Designing a minibinder for the strand surface of Proteinase IV

The chosen site on Proteinase IV from Saccharibacter posed a problem of mixed chemistry. Its strands and neighboring loops presented nonpolar side chains, charged groups and backbone polar atoms close together. A binder had to cover the greasy patches without stranding a charge or a hydrogen-bonding group away from water.

Target sequence, possibly a single domain of the protein: MKICFALIALLLPLLSYAQERSDLTVRPQALFTLTLPAQFSTGASWMVKTLPQTAVLVGMERQPGRDCHGAVGCPEQEVLYLKAVKRGTGKLMLVYGRPFEALPKEVTVKTITVR

Starting binder, 94 residues: ESKILKKIKKFYEKLFEALEKGPLSKEEAREFLKEKMKLMEELLEDPDVDKEELKKILEEAEKKLLPFMKSGNFGFVGAFTGISVDNIIEVLNQ

Predicted starting complex, target first:
Amino acid sequence: MKICFALIALLLPLLSYAQERSDLTVRPQALFTLTLPAQFSTGASWMVKTLPQTAVLVGMERQPGRDCHGAVGCPEQEVLYLKAVKRGTGKLMLVYGRPFEALPKEVTVKTITVR
Amino acid sequence: ESKILKKIKKFYEKLFEALEKGPLSKEEAREFLKEKMKLMEELLEDPDVDKEELKKILEEAEKKLLPFMKSGNFGFVGAFTGISVDNIIEVLNQ
């Protein structure tokens, strides 16, 4: 009984050590971007649901896709401009849909680490 | 009122004036984004900014932007939502 209790107590700290994966790692004060695929002709755009405490959103910009070369109907992209301000890890949550309509249930999550 | 808050107010006055004329061109949108980046950097480095006045300025700007977002005139300038205002204030309070 005492040995089993000690093994359980030992396992709890190990679960706390599970390393969180990051989609982006940036330094404090860095200006950085996040690029997301989009097709604005559908009326849809990216919308922010949650911002991390470690960064601020400066703005968003619509761009043609990198391989577009002026083709009609080419896929597009949306670029988010962010500034890292505090060390730590936080989540940026986004949805893709039409503004002013019911938000889609699908959420895109980007884990951002500032160190 | 600090220099940065005056600059932020003037930035939004220019932005609304442009948006009332019609959709921003791609070049116009990029120039506003560049200016906003500079103002954000200056804001984050100002330890003495009046956060209550800043919040008021940003919330008023968000309300004025909403009609342009609905009409599709917003173009290449990103969304300024209540989430972004609260995020900025929270970061400045750290």
């Amino acid at each position: 009984m005492k040995i089993c209790f000690a093994l359980i107590a030992l396992l709890l700290p190990l679960l706390s050590y599970a390393q969180e994966r990051s989609d982006l790692t940036v330094r404090p004060q860095a200006l950085f971007t996040l690029t997301l695929p989009a097709q604005f002709s559908t009326g849809a755009s990216w919308m922010v649901k949650t911002l991390p405490q470690t960064a601020v959103l400066v703005g968003m910009e619509r761009q043609p896709g990198r391989d577009c070369h002026g083709a009609v109907g080419c896929p597009e992209q949306e670029v988010l401009y962010l500034k890292a301000v505090k060390r730590g890890t936080g989540k940026l949550m986004l949805v893709y849909g039409r503004p002013f309509e019911a938000l889609p249930k699908e959420v895109t999550v980007k884990t951002i680490t500032v160190r | 009122e600090s220099k940065i808050l005056k600059k932020i107010k003037k930035f939004y006055e220019k932005l609304f004036e442009a948006l009332e004329k019609g959709p921003l061109s791609k070049e116009e949108a990029r120039e506003f984004l560049k200016e906003k980046m500079k103002l954000m950097e200056e804001l984050l480095e100002d330890p003495d900014v009046d956060k209550e006045e800043l919040k008021k300025i940003l919330e008023e700007a968000e309300k004025k932007l909403l009609p342009f977002m609905k009409s599709g005139n917003f173009g290449f300038v990103g969304a300024f939502t209540g989430i972004s205002v609260d995020n900025i204030i929270e970061v400045l309070n750290q």

All structures were computed models of the complex, and all binding outcomes were predictions from them, not measurements.

At the start, the binder's second helix lay across the target's strands, with Leu33, Met37, Met40 and Leu44 providing nonpolar contacts and Arg30 and Glu41 forming salt bridges. Its third helix met target Phe100, and a loop led into its fourth helix, which lay near target Leu51, Val56 and Val85. Each variant was made from, and compared with, the best design so far, called the parent sequence. Edited positions always belong to the binder.

The first variant changed leucine 44 to aspartate and was a far poorer predicted binder. Leu44 had rested against target Val85, whereas the variant had no reliable placement on the target. A short, charged side chain would cover little of the valine and be costly to remove from water, which probably explained the loss.

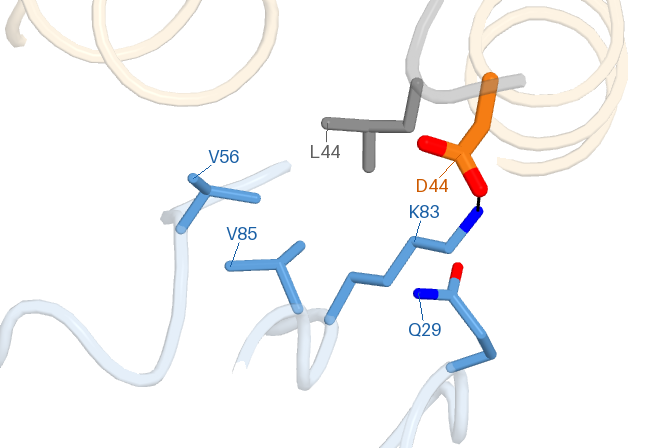
Leucine 44 to aspartate near target Val56, Lys83 and Val85, with the old side chain gray, the new one orange and target residues blue. Only one of the repeated predictions is pictured each time, with dashes for its possible hydrogen bonds; the text follows the consensus of the predictions, so the two can differ.

Changing phenylalanine 76 to methionine and serine 84 to proline was predicted to weaken binding greatly. Phe76 had lain against target Glu61, and Ser84 had only grazed target Leu51 and Leu57. No dependable complex emerged. Losing the flat ring could have loosened the loop, or proline, which lacks a backbone NH, could have disrupted the fourth helix.

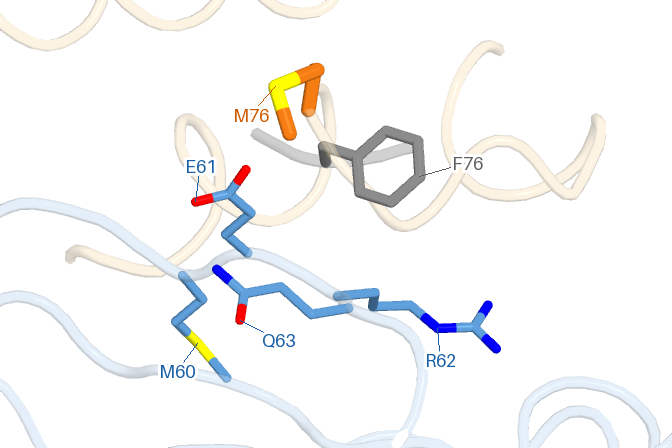
Phenylalanine 76 to methionine beside target Met60, Glu61 and Arg62.

Lysine 26 to phenylalanine, phenylalanine 80 to leucine and asparagine 87 to histidine together gave a much poorer predicted binder, whose position on the target was uncertain. Lys26 and Phe80 had contributed little direct contact, but Asn87 had touched target Leu51 and Val56 and hydrogen-bonded to the backbone of target Pro52 and Ala55. A histidine ring might not reproduce the geometry of that small amide, although the edit was not tested alone.

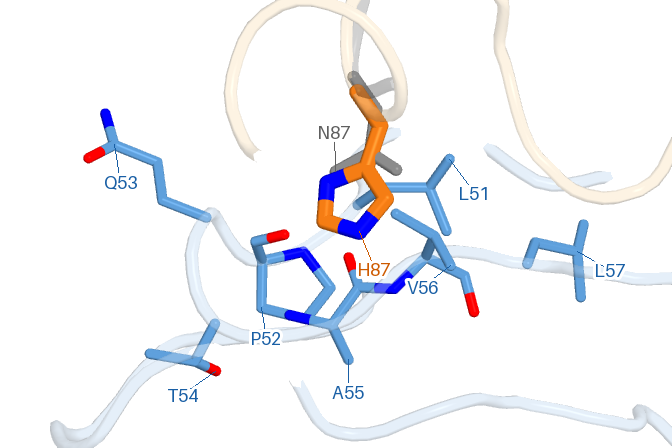
Asparagine 87 to histidine, overlaid on the earlier pose, near target Leu51, Pro52, Ala55 and Val56.

The pairing of valine 91 to leucine with glutamine 94 to lysine was also predicted to weaken binding sharply, and left no trustworthy arrangement. Val91 had sat against target Val56 and Val85, while Gln94 had hydrogen-bonded to the target's Gln53 backbone and lain along its Lys86. Leucine may have crowded the valines, or the new lysine may have been repelled by the target's.

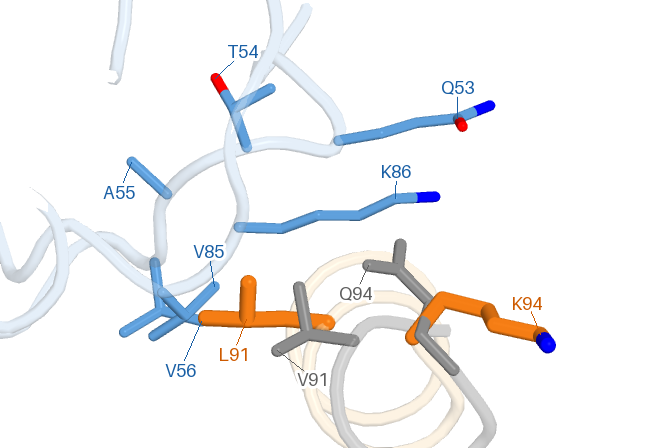
Valine 91 to leucine and glutamine 94 to lysine, overlaid on the earlier pose, near target Gln53, Val56, Val85 and Lys86.

Changing valine 77 to leucine was predicted to strengthen binding. The side chain itself gained little: valine had brushed target Met60, and leucine brushed both Met60 and Arg62. Next door, however, binder Phe76 gained a backbone-to-backbone hydrogen bond with target Arg62, suggesting that leucine helped the loop settle along the strand. This variant became the parent sequence.

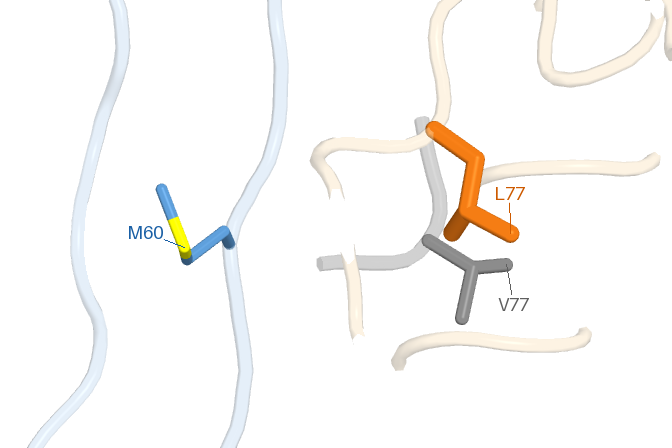
Valine 77 to leucine beside target Met60.

With leucine 44 to glycine, the design became a far poorer predicted binder and lacked a credible docked position. In the current parent sequence, Leu44 had only lightly touched target Val56, Lys83 and Val85. Glycine removed that nonpolar cover and is unfavorable in helices, so the leucine may have supported the binder's fold as well as its interface.

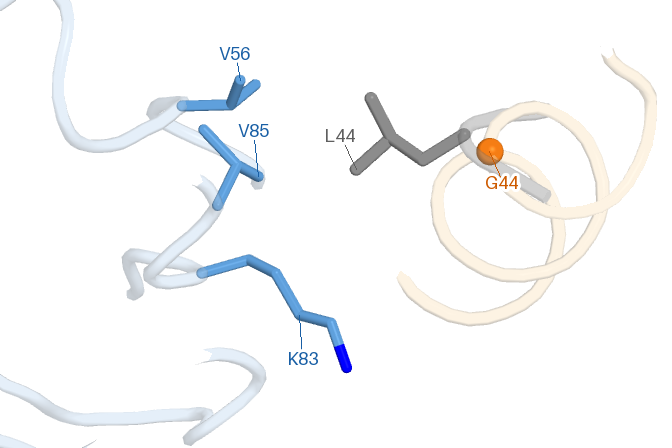
Leucine 44 to glycine, overlaid on the earlier pose, near target Val56, Lys83 and Val85.

Glycine 78 to histidine was predicted to weaken binding severely. Gly78 had formed a backbone-to-backbone hydrogen bond with target Met60, and the variant could not be placed with any certainty. Where two backbones approach so closely, there may have been no room for a ring.

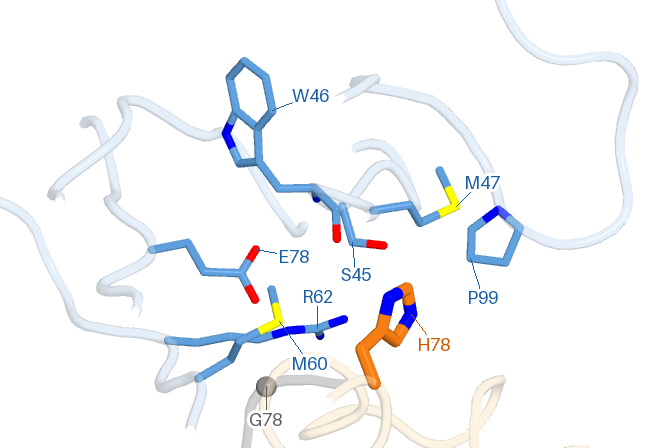
Glycine 78 to histidine, overlaid on the earlier pose, near target Ser45, Met47, Met60 and Arg62.

The next variant combined lysine 36 to alanine with isoleucine 88 to leucine and was a much poorer predicted binder, with no well-defined complex. Lys36 had made only glancing contact with target Val58, as had Ile88 with target Val56. These slight contacts did not explain so large a loss.

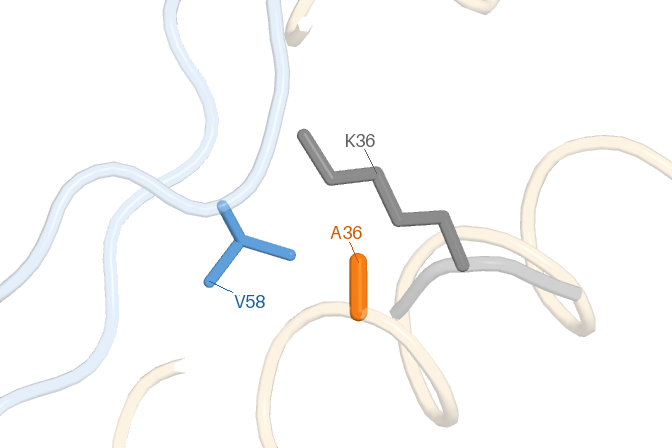
Lysine 36 to alanine beside target Val58.

For glycine 78 to alanine, the prediction was greatly weakened binding. The parent sequence's backbone bond to target Met60 gave way to an unresolved placement. Since even a methyl group was poorly tolerated, the loop probably needed either glycine's tiny size or the backbone angles that it adopts most readily.

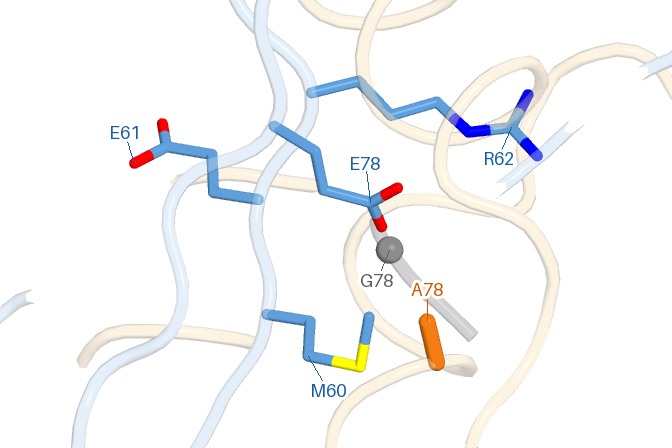
Glycine 78 to alanine, overlaid on the earlier pose, near target Met60, Glu61 and Arg62.

Lysine 26 to methionine, leucine 44 to methionine and lysine 70 to tyrosine made a poorer predicted binder. Locally, the contacts grew. Met26 grazed target Glu61 as well as Pro64, Met44 pressed against target Val56, and Tyr70 covered target Pro99 in addition to Phe100. But the binder shifted, and its Phe76 and Gly78 lost their backbone bonds to target Arg62 and Met60. The added side-chain contact apparently did not make up for that lost pairing.

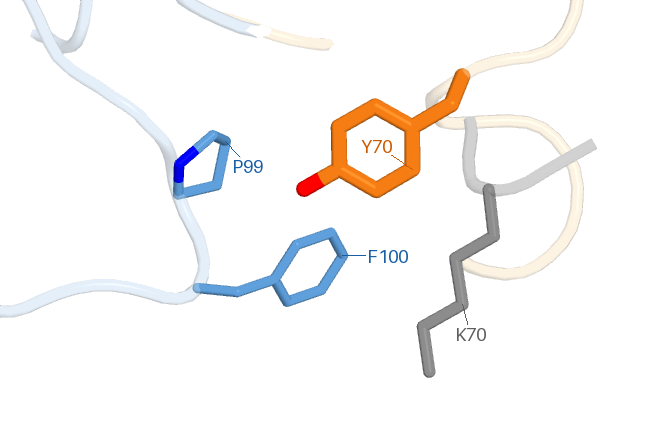
Lysine 70 to tyrosine near target Pro99 and Phe100, with the old binder overlaid on the new pose.

Lysine 36 to alanine and isoleucine 88 to leucine were then combined with isoleucine 83 to glycine, and the set was predicted to strengthen binding. Ala36 and Leu88 still only skimmed target Val58 and Val56, and position 83 had no persistent target contact before or after. Elsewhere, binder Leu44 gained packing against target Lys83, and binder Met69 against target Pro99. The other two edits had fared badly on this same parent sequence, so Gly83 made the difference in their company, perhaps by letting the helices reseat. All three edits were carried forward.

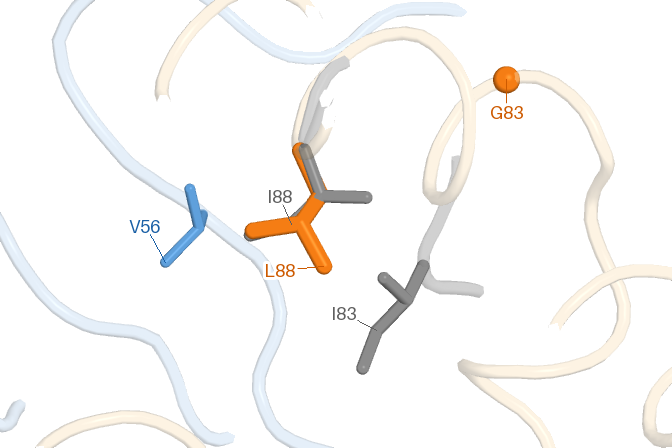
Isoleucine 83 to glycine and isoleucine 88 to leucine, shown with target Val56 and the old binder overlaid on the new pose.

Changing leucine 33 to glutamate produced a far poorer predicted binder that found no convincing position. Leu33 had nestled against target Gly59, Glu61 and Tyr81. Glutamate likely both spoiled that nonpolar packing and brought a negative charge close to the target's own glutamate.

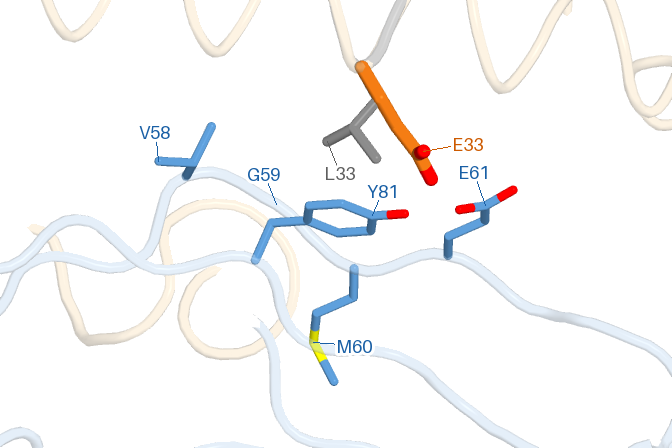
Leucine 33 to glutamate, overlaid on the earlier pose, near target Gly59, Glu61 and Tyr81.

Glutamate 90 to alanine left predicted binding essentially unchanged. A faint contact with target Gln53 disappeared, as did the packing of binder Arg30 against target Glu61. Neither seemed to matter much here, and the parent sequence kept its glutamate.

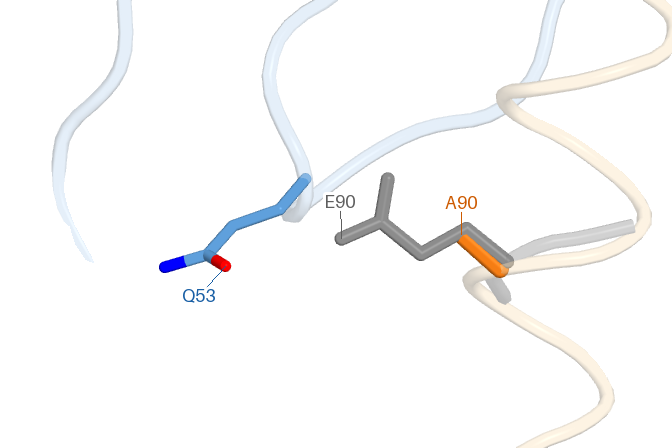
Glutamate 90 to alanine beside target Gln53.

Leucine 33 to phenylalanine, methionine 40 to phenylalanine and valine 91 to isoleucine were together predicted to weaken binding drastically. All three original residues had been well seated: Leu33 against target Gly59, Glu61 and Tyr81, Met40 against target Val56 and Val58, and Val91 against target Val56 and Val85. The variant yielded no reliable complex. Each replacement was nonpolar but bulkier, so overcrowding was plausible, though no single edit could be blamed.

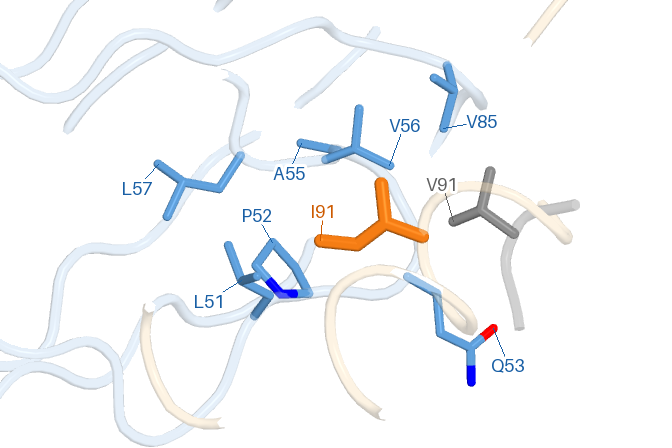
Valine 91 to isoleucine, overlaid on the earlier pose, near target Gln53, Val56 and Val85.

Methionine 40 to leucine, glycine 75 to glutamine and valine 91 to serine gave a much poorer predicted binder, with a displaced pose. Position 40 left target Val56 and Val58 for Lys83, and Ser91 kept target Val85 but lost Val56. There were gains, as Gln75 reached target Arg62, binder Ser84 hydrogen-bonded to the target's Leu57 backbone, and binder Asn87 met target Gln53. However, binder Arg30, Glu41 and Leu66 lost their packing against target Glu61, Lys83 and Phe100, respectively. The scattered new contacts appeared to be a poor trade for these and for coverage of the valines.

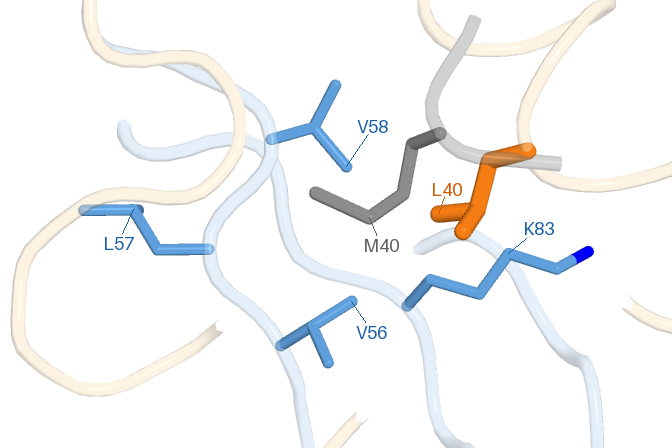
Methionine 40 to leucine near target Val56, Val58 and Lys83.

Another variant carried arginine 30 to lysine, glycine 78 to leucine and threonine 81 to proline, and was predicted to bind far more weakly, with its placement in doubt. Arg30 had formed a salt bridge with target Glu61, Gly78 had lightly touched target Leu57 and Met60, and Thr81 had rested on target Met47 and Val48. Lysine retained the charge, but proline constrained the loop. Given the earlier results at position 78, losing the glycine might have been enough by itself.

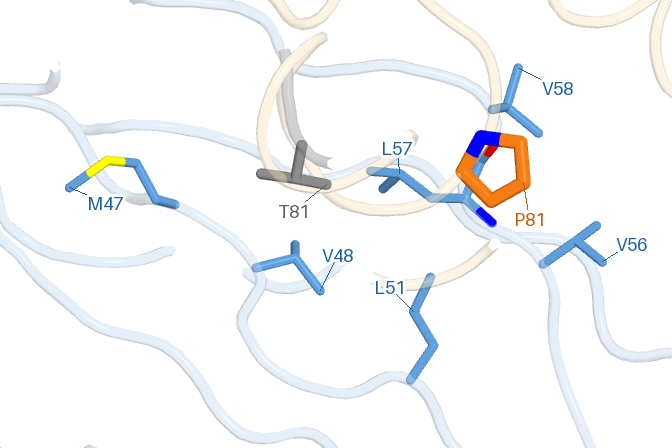
Threonine 81 to proline, overlaid on the earlier pose, near target Met47, Val48 and Leu51.

Alanine 29 to arginine with glutamate 41 to aspartate gave a better predicted binder. Ala29 had made no lasting contact, whereas Arg29 lay against target Glu61 and took over the salt bridge from binder Arg30. Asp41 kept the salt bridge to target Lys83, without glutamate's additional packing. Binder Leu33 lost contact with target Gly59, but in the binder's loop Gly75 gained a backbone bond to target Arg62 and Phe76 settled onto target Gly59 and Met60. The rearranged charge pairs may have let the loop fit more closely, though the two edits were not separated. Both were kept.

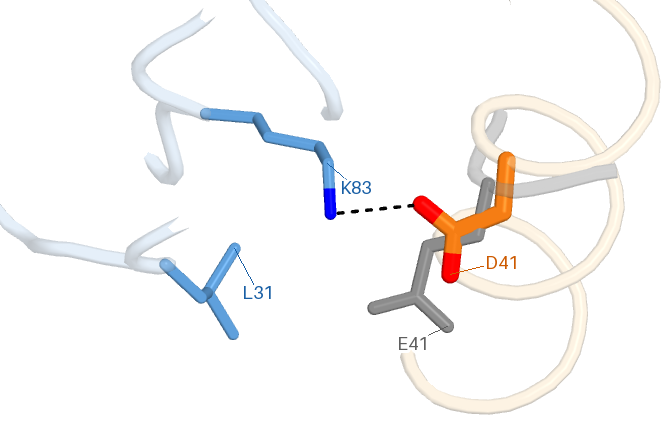
Glutamate 41 to aspartate near target Leu31 and Lys83.

That variant was the best overall, a far better predicted binder than the starting design, with a confidently modeled interface. It carried Arg29, Ala36, Asp41, Leu77, Gly83 and Leu88.

Final binder: ESKILKKIKKFYEKLFEALEKGPLSKEERREFLKEAMKLMDELLEDPDVDKEELKKILEEAEKKLLPFMKSGNFGFLGAFTGGSVDNLIEVLNQ

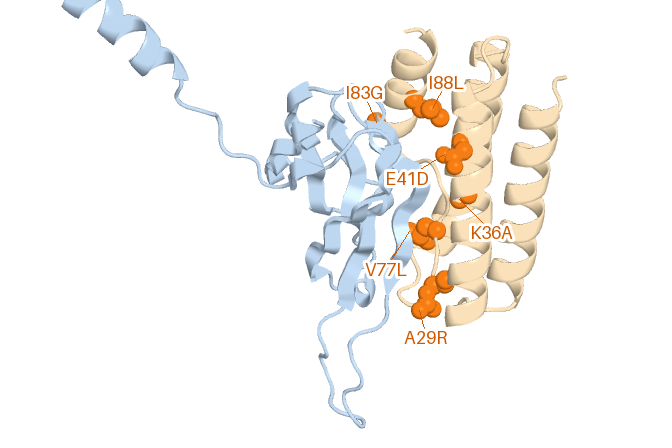
The whole final complex, with the target pale blue, the binder pale orange and side chains that differ from the start shown as orange spheres.

Taken together, the predictions favored moderately sized nonpolar side chains over the target's strands: binder Leu33 on target Tyr81, and binder Met37, Met40, Leu44, Leu88 and Val91 across target Val56, Val58 and Val85. They favored complementary charges alongside, with binder Arg29 facing target Glu61 and binder Asp41 facing target Lys83. The binder's Asn87 and Gln94 supplied amides for hydrogen bonds around target Leu51 to Gln53 and Lys86, while its third helix covered target Pro99 and Phe100.

The predictions also favored a binder loop that paired its backbone with target Met60 and Arg62, with Phe76 for packing, leucine over valine at 77, and glycine at 78. They argued against any side chain at 78, acidic residues at 33 or 44, and glycine at 44. More tentatively, because those edits came in groups, they argued against resizing the side chains at 33, 40 and 91, placing proline at 81 or 84, or gaining side-chain contact at the expense of the loop's backbone bonds.